The target is a NUDIX hydrolase from Chloroflexota.

Target sequence: MKRKVAAFILRTNPSGVPEMLFHAFVTDPTLPWRLPGGGIEDGEAPEQALYRELREETGLVDLQFIRKLGVQSYYKPYIRADVERHDYLLRASGELPDRWEHQVQGNGADADDIFGFHWLDARHLAGIDEEHRPYLTPDYIPELFKVEQS

Starting minibinder sequence: GEGPLNASERELLALVEKVKAAPVVTKEDIAPLSELLKDGVFDKENPAALRVEDAAIRQIYDFKSDN

A model of the two together, with the target as the first chain:
């Protein structure tokens, strides 16, 4: 069993449209984009792993915790193990760039990677990785879809 | 109704199979997949070729995501 966290980070753009943060692999642009996240270490609570991974992968601070979206379970053939993924909804506050790059920090496995961060709205989710894309739905994360306007 | 693979596609499939067989996947194992995806000639109308391309992309993604 491998435990992971995933950060679903929202903002509202200047036109009032909700957007979510994803990253590309800058040196391998044909790869699907993904959410920030990563493995939970031994003895680490899921929320501790969440904020550690956010610092290491994105460099972001000033994220507002909204809620835990859920816990997803699946088998991943590449690691020959079941995955337990803890999903969290956060909101970016203050001014953030529309795009930036971040040199991955921490472990040696990803030391050469540069992540390119982008905000996408609900119309542009087709290129997101297959582990996350099925959960980018109005039922799981309604805030991305503007289901209510008074 | 699929067609035969061309030379680039056959080479990519062989590299994918080599990576899948490796007990430990290294950067040296992955780099040829990335290079061939950029430089090779791929029939976008052949479903068999599309599956080979998708398999290669998945190996690269999993290496970067879980290594």
């Amino acid at each position: 069993m491998k435990r992971k966290v995933a950060a679903f980070i929202l903002r509202t753009n200047p036109s009032g449209v909700p957007e979510m943060l994803f990253h590309a692999f800058v040196t391998d642009p044909t790869l699907p984009w993904r959410l920030p996240g990563g493995g939970i270490e031994d003895g680490e609570a899921p929320e501790q792993a969440l904020y550690r991974e956010l610092r290491e992968e994105t460099g972001l601070v000033d994220l507002q915790f909204i809620r835990k979206l859920g816990v997803q379970s699946y088998y991943k053939p590449y690691i020959r193990a079941d995955v337990e993924r803890h999903d969290y909804l956060l909101r970016a506050s203050g001014e953030l760039p529309d795009r930036w790059e971040h040199q991955v920090q921490g472990n040696g496995a990803d030391a050469d990677d540069i992540f390119g961060f982008h905000w996408l709205d609900a119309r542009h989710l087709a290129g997101i990785d297959e582990e996350h894309r099925p959960y980018l739905t109005p039922d799981y994360i309604p805030e991305l879809f503007k289901v209510e306007q008074s | 109704g699929e067609g035969p693979l061309n030379a680039s596609e056959r080479e990519l499939l062989a590299l994918v199979e080599k990576v899948k067989a490796a007990p430990v996947v290294t950067k040296e194992d992955i780099a040829p997949l990335s290079e061939l995806l950029k430089d090779g000639v791929f029939d976008k109308e052949n479903p068999a070729a599309l599956r080979v391309e998708d398999a290669a992309i998945r190996q690269i993604y999993d290496f970067k995501s879980d290594n």

All structures and binding outcomes here are computed predictions, not measurements.

Round 1 makes the substitution R58I in the binder's third helix. In this variant, the predicted bond with the target is far weaker than in the starting design, which remains the incumbent. R58 forms a salt bridge with target E130, and an uncharged isoleucine cannot replace it. The variant has no reliable placement on the target, so the lost charge pair is a likely cause rather than a demonstrated one.

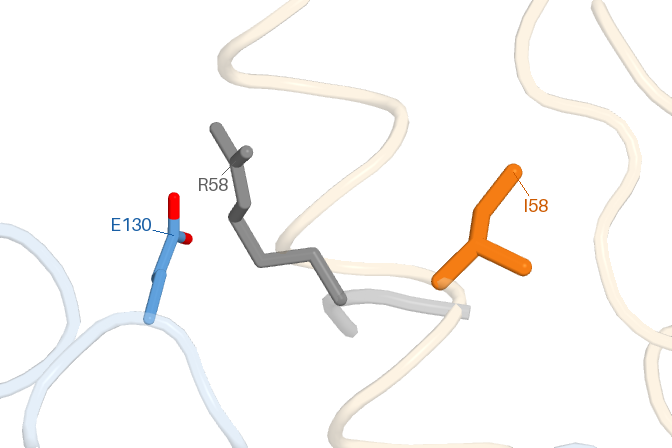
R58I overlaid on the earlier pose beside target E130, with the old side chain gray, the new one orange and the target's residues blue. Throughout, dashed lines are the polar contacts of just the one model drawn; the text goes by what most predictions agree on, which may be fewer bonds.

Round 2 tries K27M in the binder's second helix, which is expected to leave binding about as it is. K27 only grazes target D112, and methionine finds no lasting contact. The lysine's charge apparently contributes little from the edge of the interface, and the incumbent stays.

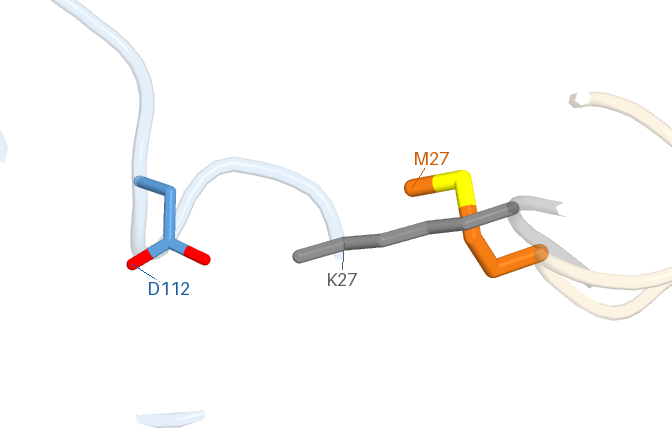
K27M near target D112.

Round 3 introduces D62Y in the binder's third helix. Modelled with the target, the variant is seemingly a much weaker binder. D62 lies against target K76 and Y78 and forms a salt bridge with the lysine, despite the nearby negative charge of target E131. Tyrosine removes the charge and adds a bulky ring, and either could explain why no dependable binding arrangement emerges.

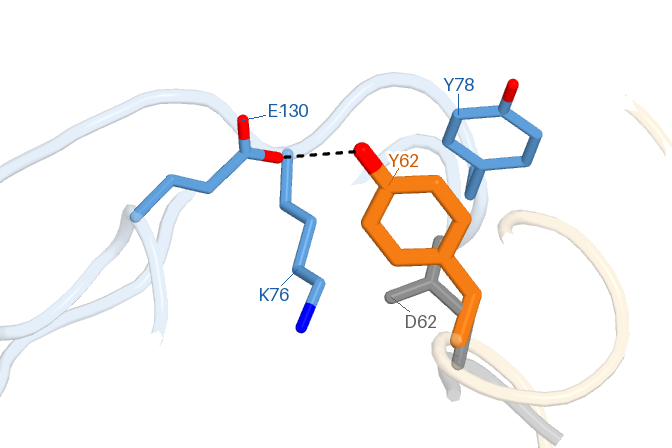
D62Y with target K76, Y78 and E130.

Round 4 combines D62E and S65Y in the same helix. Per the model, the pair probably lowers affinity. E62 keeps the bridge to target K76 and adds one to target R34, but sits near the like charges of target D129 and E131. Where S65 makes a hydrogen bond to target R34, Y65 rests against target K4, R34 and H132, hydrogen bonding to that histidine and to the backbone of target L35.

The binder also shifts. Its I57 and R58 find new neighbours, but R58 loses target E130 and approaches the positive target R34, while I60 leaves target L31 and Y61 leaves target D129. The new contacts seem not to repay these losses, and neither substitution is kept.

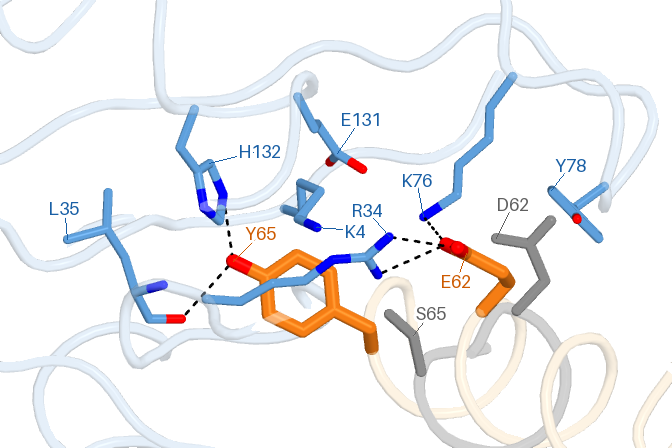
D62E and S65Y among target K4, R34, L35, K76, Y78, E131 and H132.

Round 5 tests K64N, near the end of the binder's third helix. Relative to the incumbent, it makes the predicted interaction far weaker. K64 does two jobs, packing against target F25 and L31 while pairing its charge with target D28 and D113. Asparagine is short and neutral, so it probably does neither well, and the variant cannot be placed with confidence.

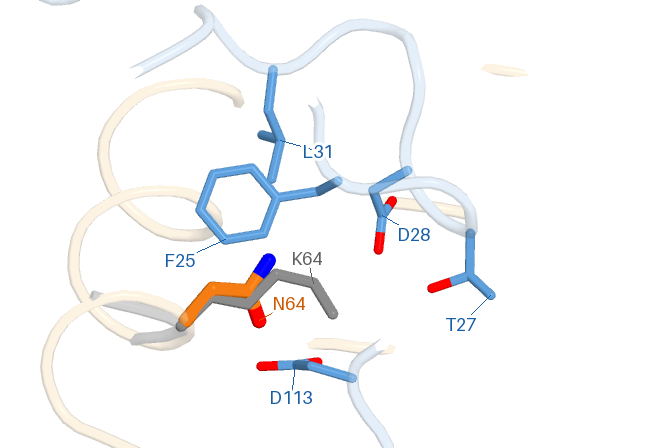
K64N overlaid on the earlier pose, with target F25, T27, D28, L31 and D113.

Round 6 makes S34T in the binder's second helix. The computed bond with the target is about as strong as in the incumbent. Serine and threonine both carry a hydroxyl, and both merely brush target D28. The extra methyl group gains no evident contact, and S34 is retained.

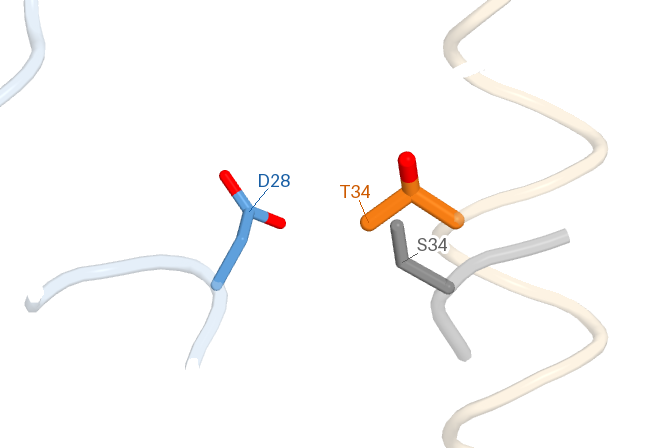
S34T beside target D28.

In round 7, Y61F in the binder's third helix is expected to leave binding essentially unchanged. Y61 nestles against target F25, P32, R34 and D129. Phenylalanine preserves these contacts and also reaches target L31. Since the substitution removes only a hydroxyl, the aromatic ring appears to do most of the work in this design. The incumbent keeps its tyrosine.

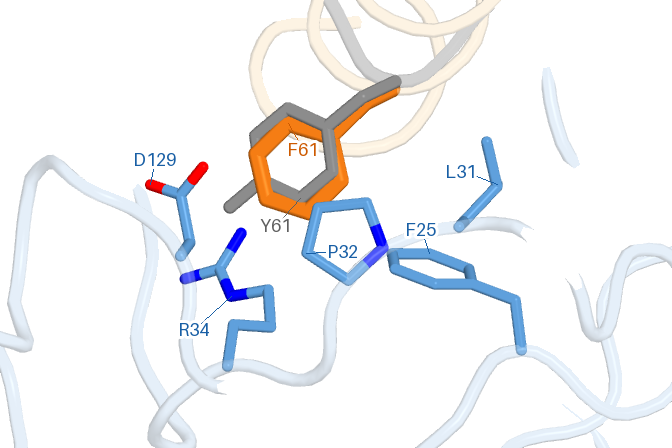
Y61F with target F25, L31, P32, R34 and D129.

Round 8 pairs I57F with I60A in the binder's third helix. In the modelled complex, this variant appears to bind far more weakly. Both isoleucines pack against target L31, forming a small hydrophobic patch. Phenylalanine may crowd the patch and alanine may leave a gap, but the variant has no trustworthy pose, and the two effects cannot be separated.

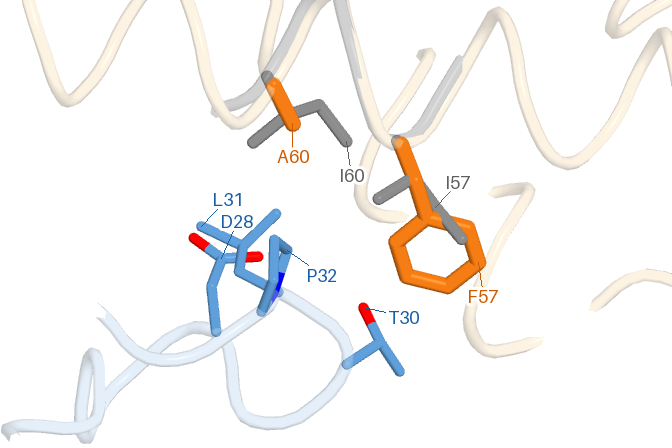
I57F and I60A overlaid on the earlier pose, near target D28, T30, L31 and P32.

Round 9 takes the binder's D62E alone. According to the model, it probably lowers affinity. Glutamate preserves the salt bridge with target K76 and the contact with target Y78, but no longer packs against the lysine. Binder D66 also loses its packing against both residues, although binder Y61 and S65 gain contacts with target R34. With the charge unchanged, the extra methylene seems to disturb the local fit, which may also account for some of the loss in round 4.

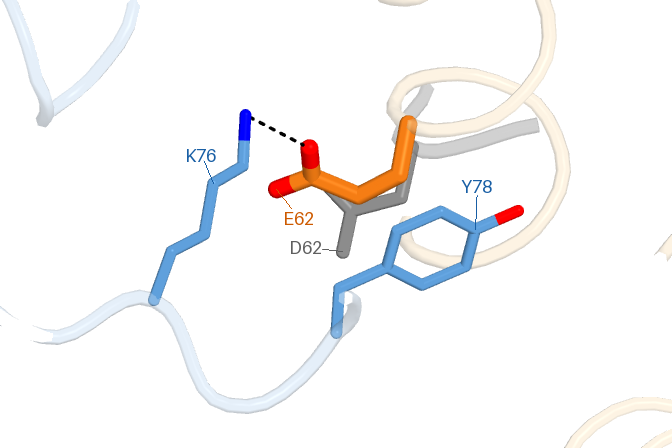
D62E beside target K76 and Y78.

Round 10 places K27Y in the binder's second helix. Compared with the incumbent, the predicted interaction is neither stronger nor weaker. A glancing contact with target D112 gives way to an equally faint one with target A109. Lysine, methionine and tyrosine all fare alike, suggesting that this position carries little of the interface, and K27 stays.

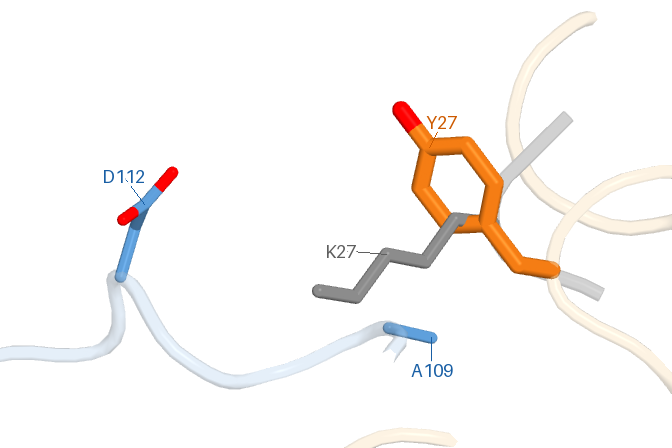
K27Y near target A109 and D112.

Round 11 combines I57N and Y61H in the binder's third helix. In this variant, the modelled bond with the target is far weaker. Asparagine puts a polar amide where I57 meets target L31, and histidine offers a smaller, more polar ring where Y61 meets target F25 and P32. No convincing pose results. Lost hydrophobic packing is a reasonable explanation, though neither substitution can be blamed individually.

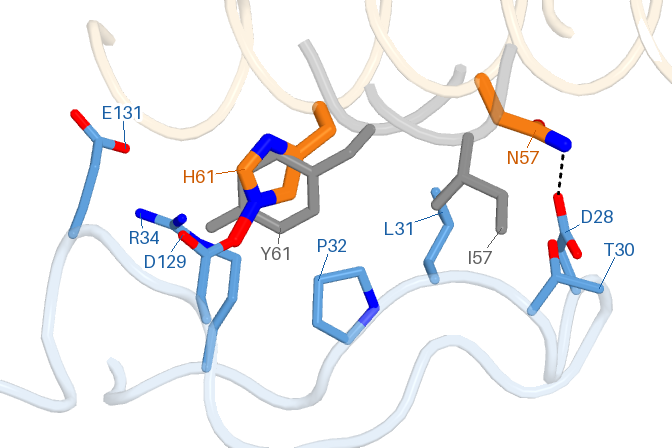
I57N and Y61H with target D28, T30, L31, P32, R34, D129 and E131.

Round 12 makes V24R in a binder loop and S65T in the third helix. Together they are expected to improve binding greatly, and the variant becomes the incumbent. T65 packs against target R34 instead of hydrogen bonding to it as serine does, and binder Y61 gains a hydrogen bond to that arginine. Neither valine nor arginine at binder position 24 holds a stable target contact at this stage. The visible changes centre on target R34, but they do not fully explain so large a gain or show which substitution is responsible.

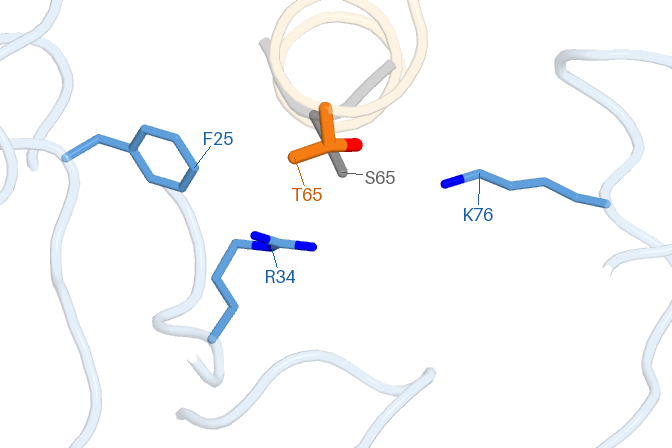
S65T with target F25, R34 and K76.

Round 13 adds R58L and F63M to the new incumbent's third helix. Modelled against the target, the variant seems a far weaker binder. In the incumbent, R58 forms salt bridges with target D129 and E130, and F63 rests on target A109. Leucine cannot pair with the acids, and methionine exchanges a rigid ring for a flexible chain. The variant's placement is uncertain, and either change could contribute.

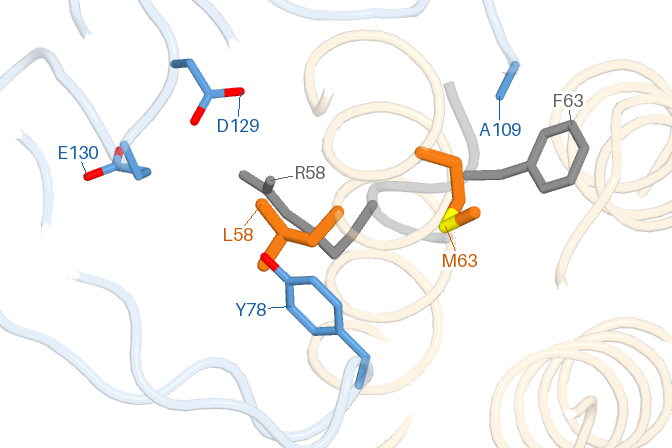
R58L and F63M with target Y78, A109, D129 and E130.

Round 14 applies R58I to the incumbent carrying V24R and S65T. Per the model, it probably lowers affinity sharply. Isoleucine cannot make the arginine's bridges to target D129 and E130, and again no reliable pose is found. The same result in two backgrounds suggests that this acidic patch needs a long, positive partner, and that losing R58 could suffice to explain round 13.

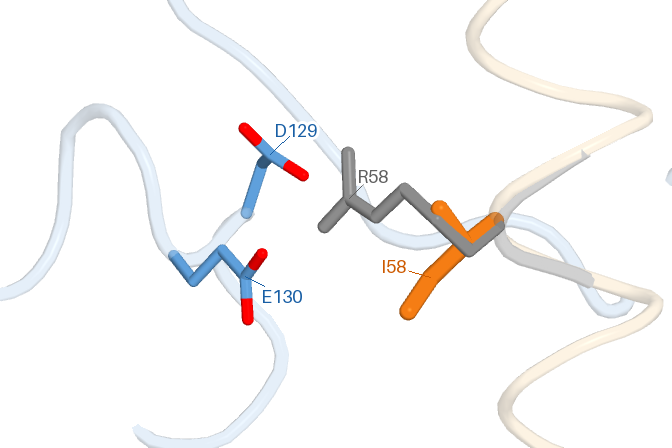
R58I overlaid on the earlier pose, beside target D129 and E130.

Round 15 tests Q59I in the binder's third helix. Relative to the incumbent, it makes the predicted interaction stronger, and it is carried forward. Glutamine scarcely reaches target Y78, whereas isoleucine packs against it, plausibly because a branched hydrocarbon suits the aromatic ring.

Other contacts adjust as well. Binder K20 now meets target Y78, binder P23 makes a backbone hydrogen bond to target R80, and binder R58 lies against target P77. In exchange, R58 gives up its bridge to target D129 and its packing against target E130, and binder D62 loses its bridge to target K76.

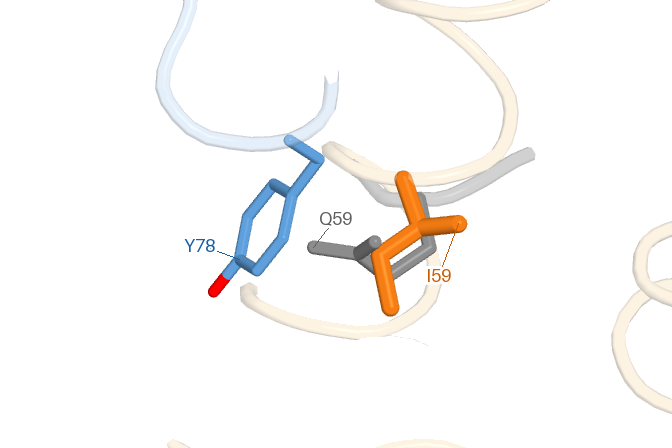
Q59I beside target Y78.

Round 16 makes N67V at the binder's C-terminus. The predicted bond with the target is about as strong as in the incumbent. N67 touches target G39 and hydrogen bonds to its backbone, while valine packs against target K4, G38 and G39. The added packing may offset the lost hydrogen bond, and N67 is retained.

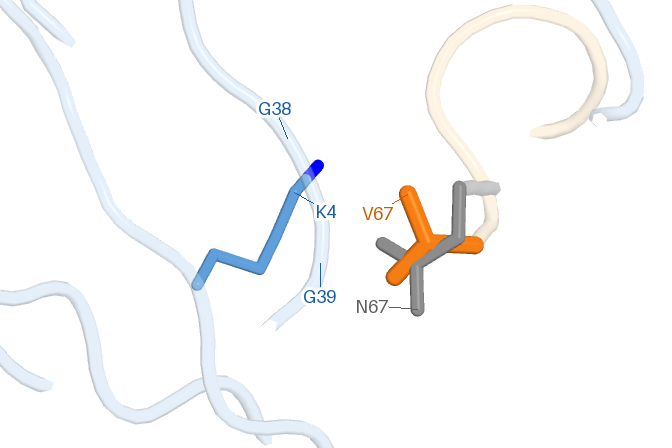
N67V with target K4, G38 and G39.

In round 17, K20D in the binder's first helix is expected to improve binding, and it joins the incumbent. Aspartate gives up the lysine's packing against target Y78 but keeps the backbone hydrogen bond to target R80. Binder V25 gains a main-chain hydrogen bond with the backbone of target Y78, while binder D62 loses contact with target I79. A shorter side chain may let the neighbouring binder loop settle against the target strand. A negative charge may also be more welcome near target R80, although no salt bridge appears.

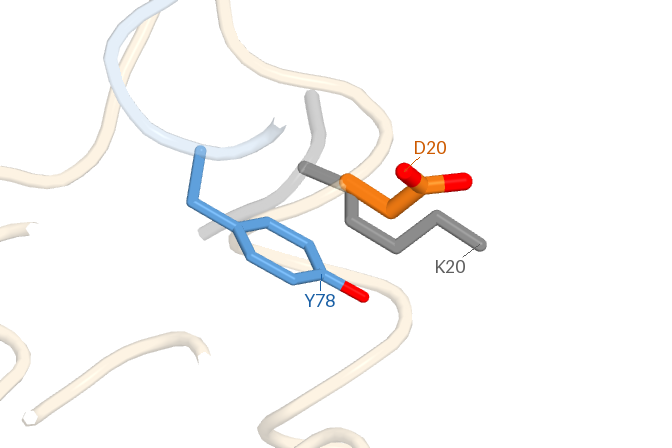
K20D near target Y78.

The best design overall carries K20D, V24R, Q59I and S65T. It is predicted to bind far better than the starting design, with a confidently modelled interface.

Final sequence: GEGPLNASERELLALVEKVDAAPRVTKEDIAPLSELLKDGVFDKENPAALRVEDAAIRIIYDFKTDN

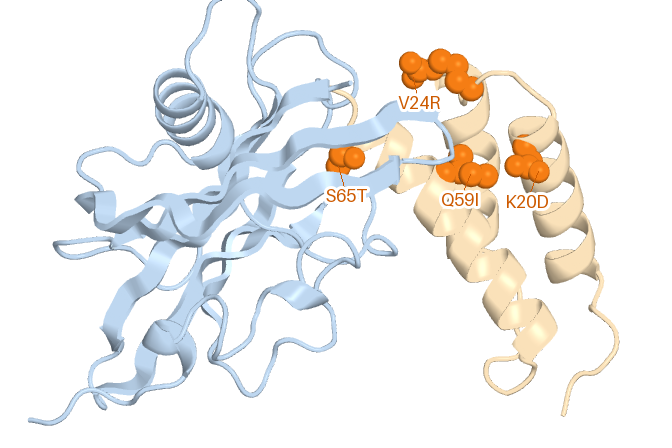
The whole final complex, with the target pale blue, the binder pale orange and the side chains that differ from the start as orange spheres.

The predictions favor a binder whose third helix combines hydrophobic packing with well-placed charges. Isoleucines at binder positions 57 and 60 cover target L31, and another at 59 meets target Y78. Position 61 suits tyrosine or phenylalanine against target F25, P32 and R34, though phenylalanine is tested only before the tyrosine acquires its hydrogen bonds. Long, positive side chains are favored at 58, facing target E130 and E131, and at 64, facing target D28 and D113. Position 62 prefers the short aspartate, which again bridges to target K76 in the final complex.

Around this core, the predictions favor aspartate at binder position 20, with nearby backbone hydrogen bonds to target Y78 and R80. Binder T65 and R24, supported only as a pair, end up against target R34 and I79 respectively. Binder positions 27, 34 and 67 tolerate the substitutions tried without benefiting from them. The changes to avoid, by these predictions, are removing the charge at 58 or 64, enlarging the side chain at 62, and jointly resizing or adding polarity to the hydrophobic residues at 57, 60 and 61.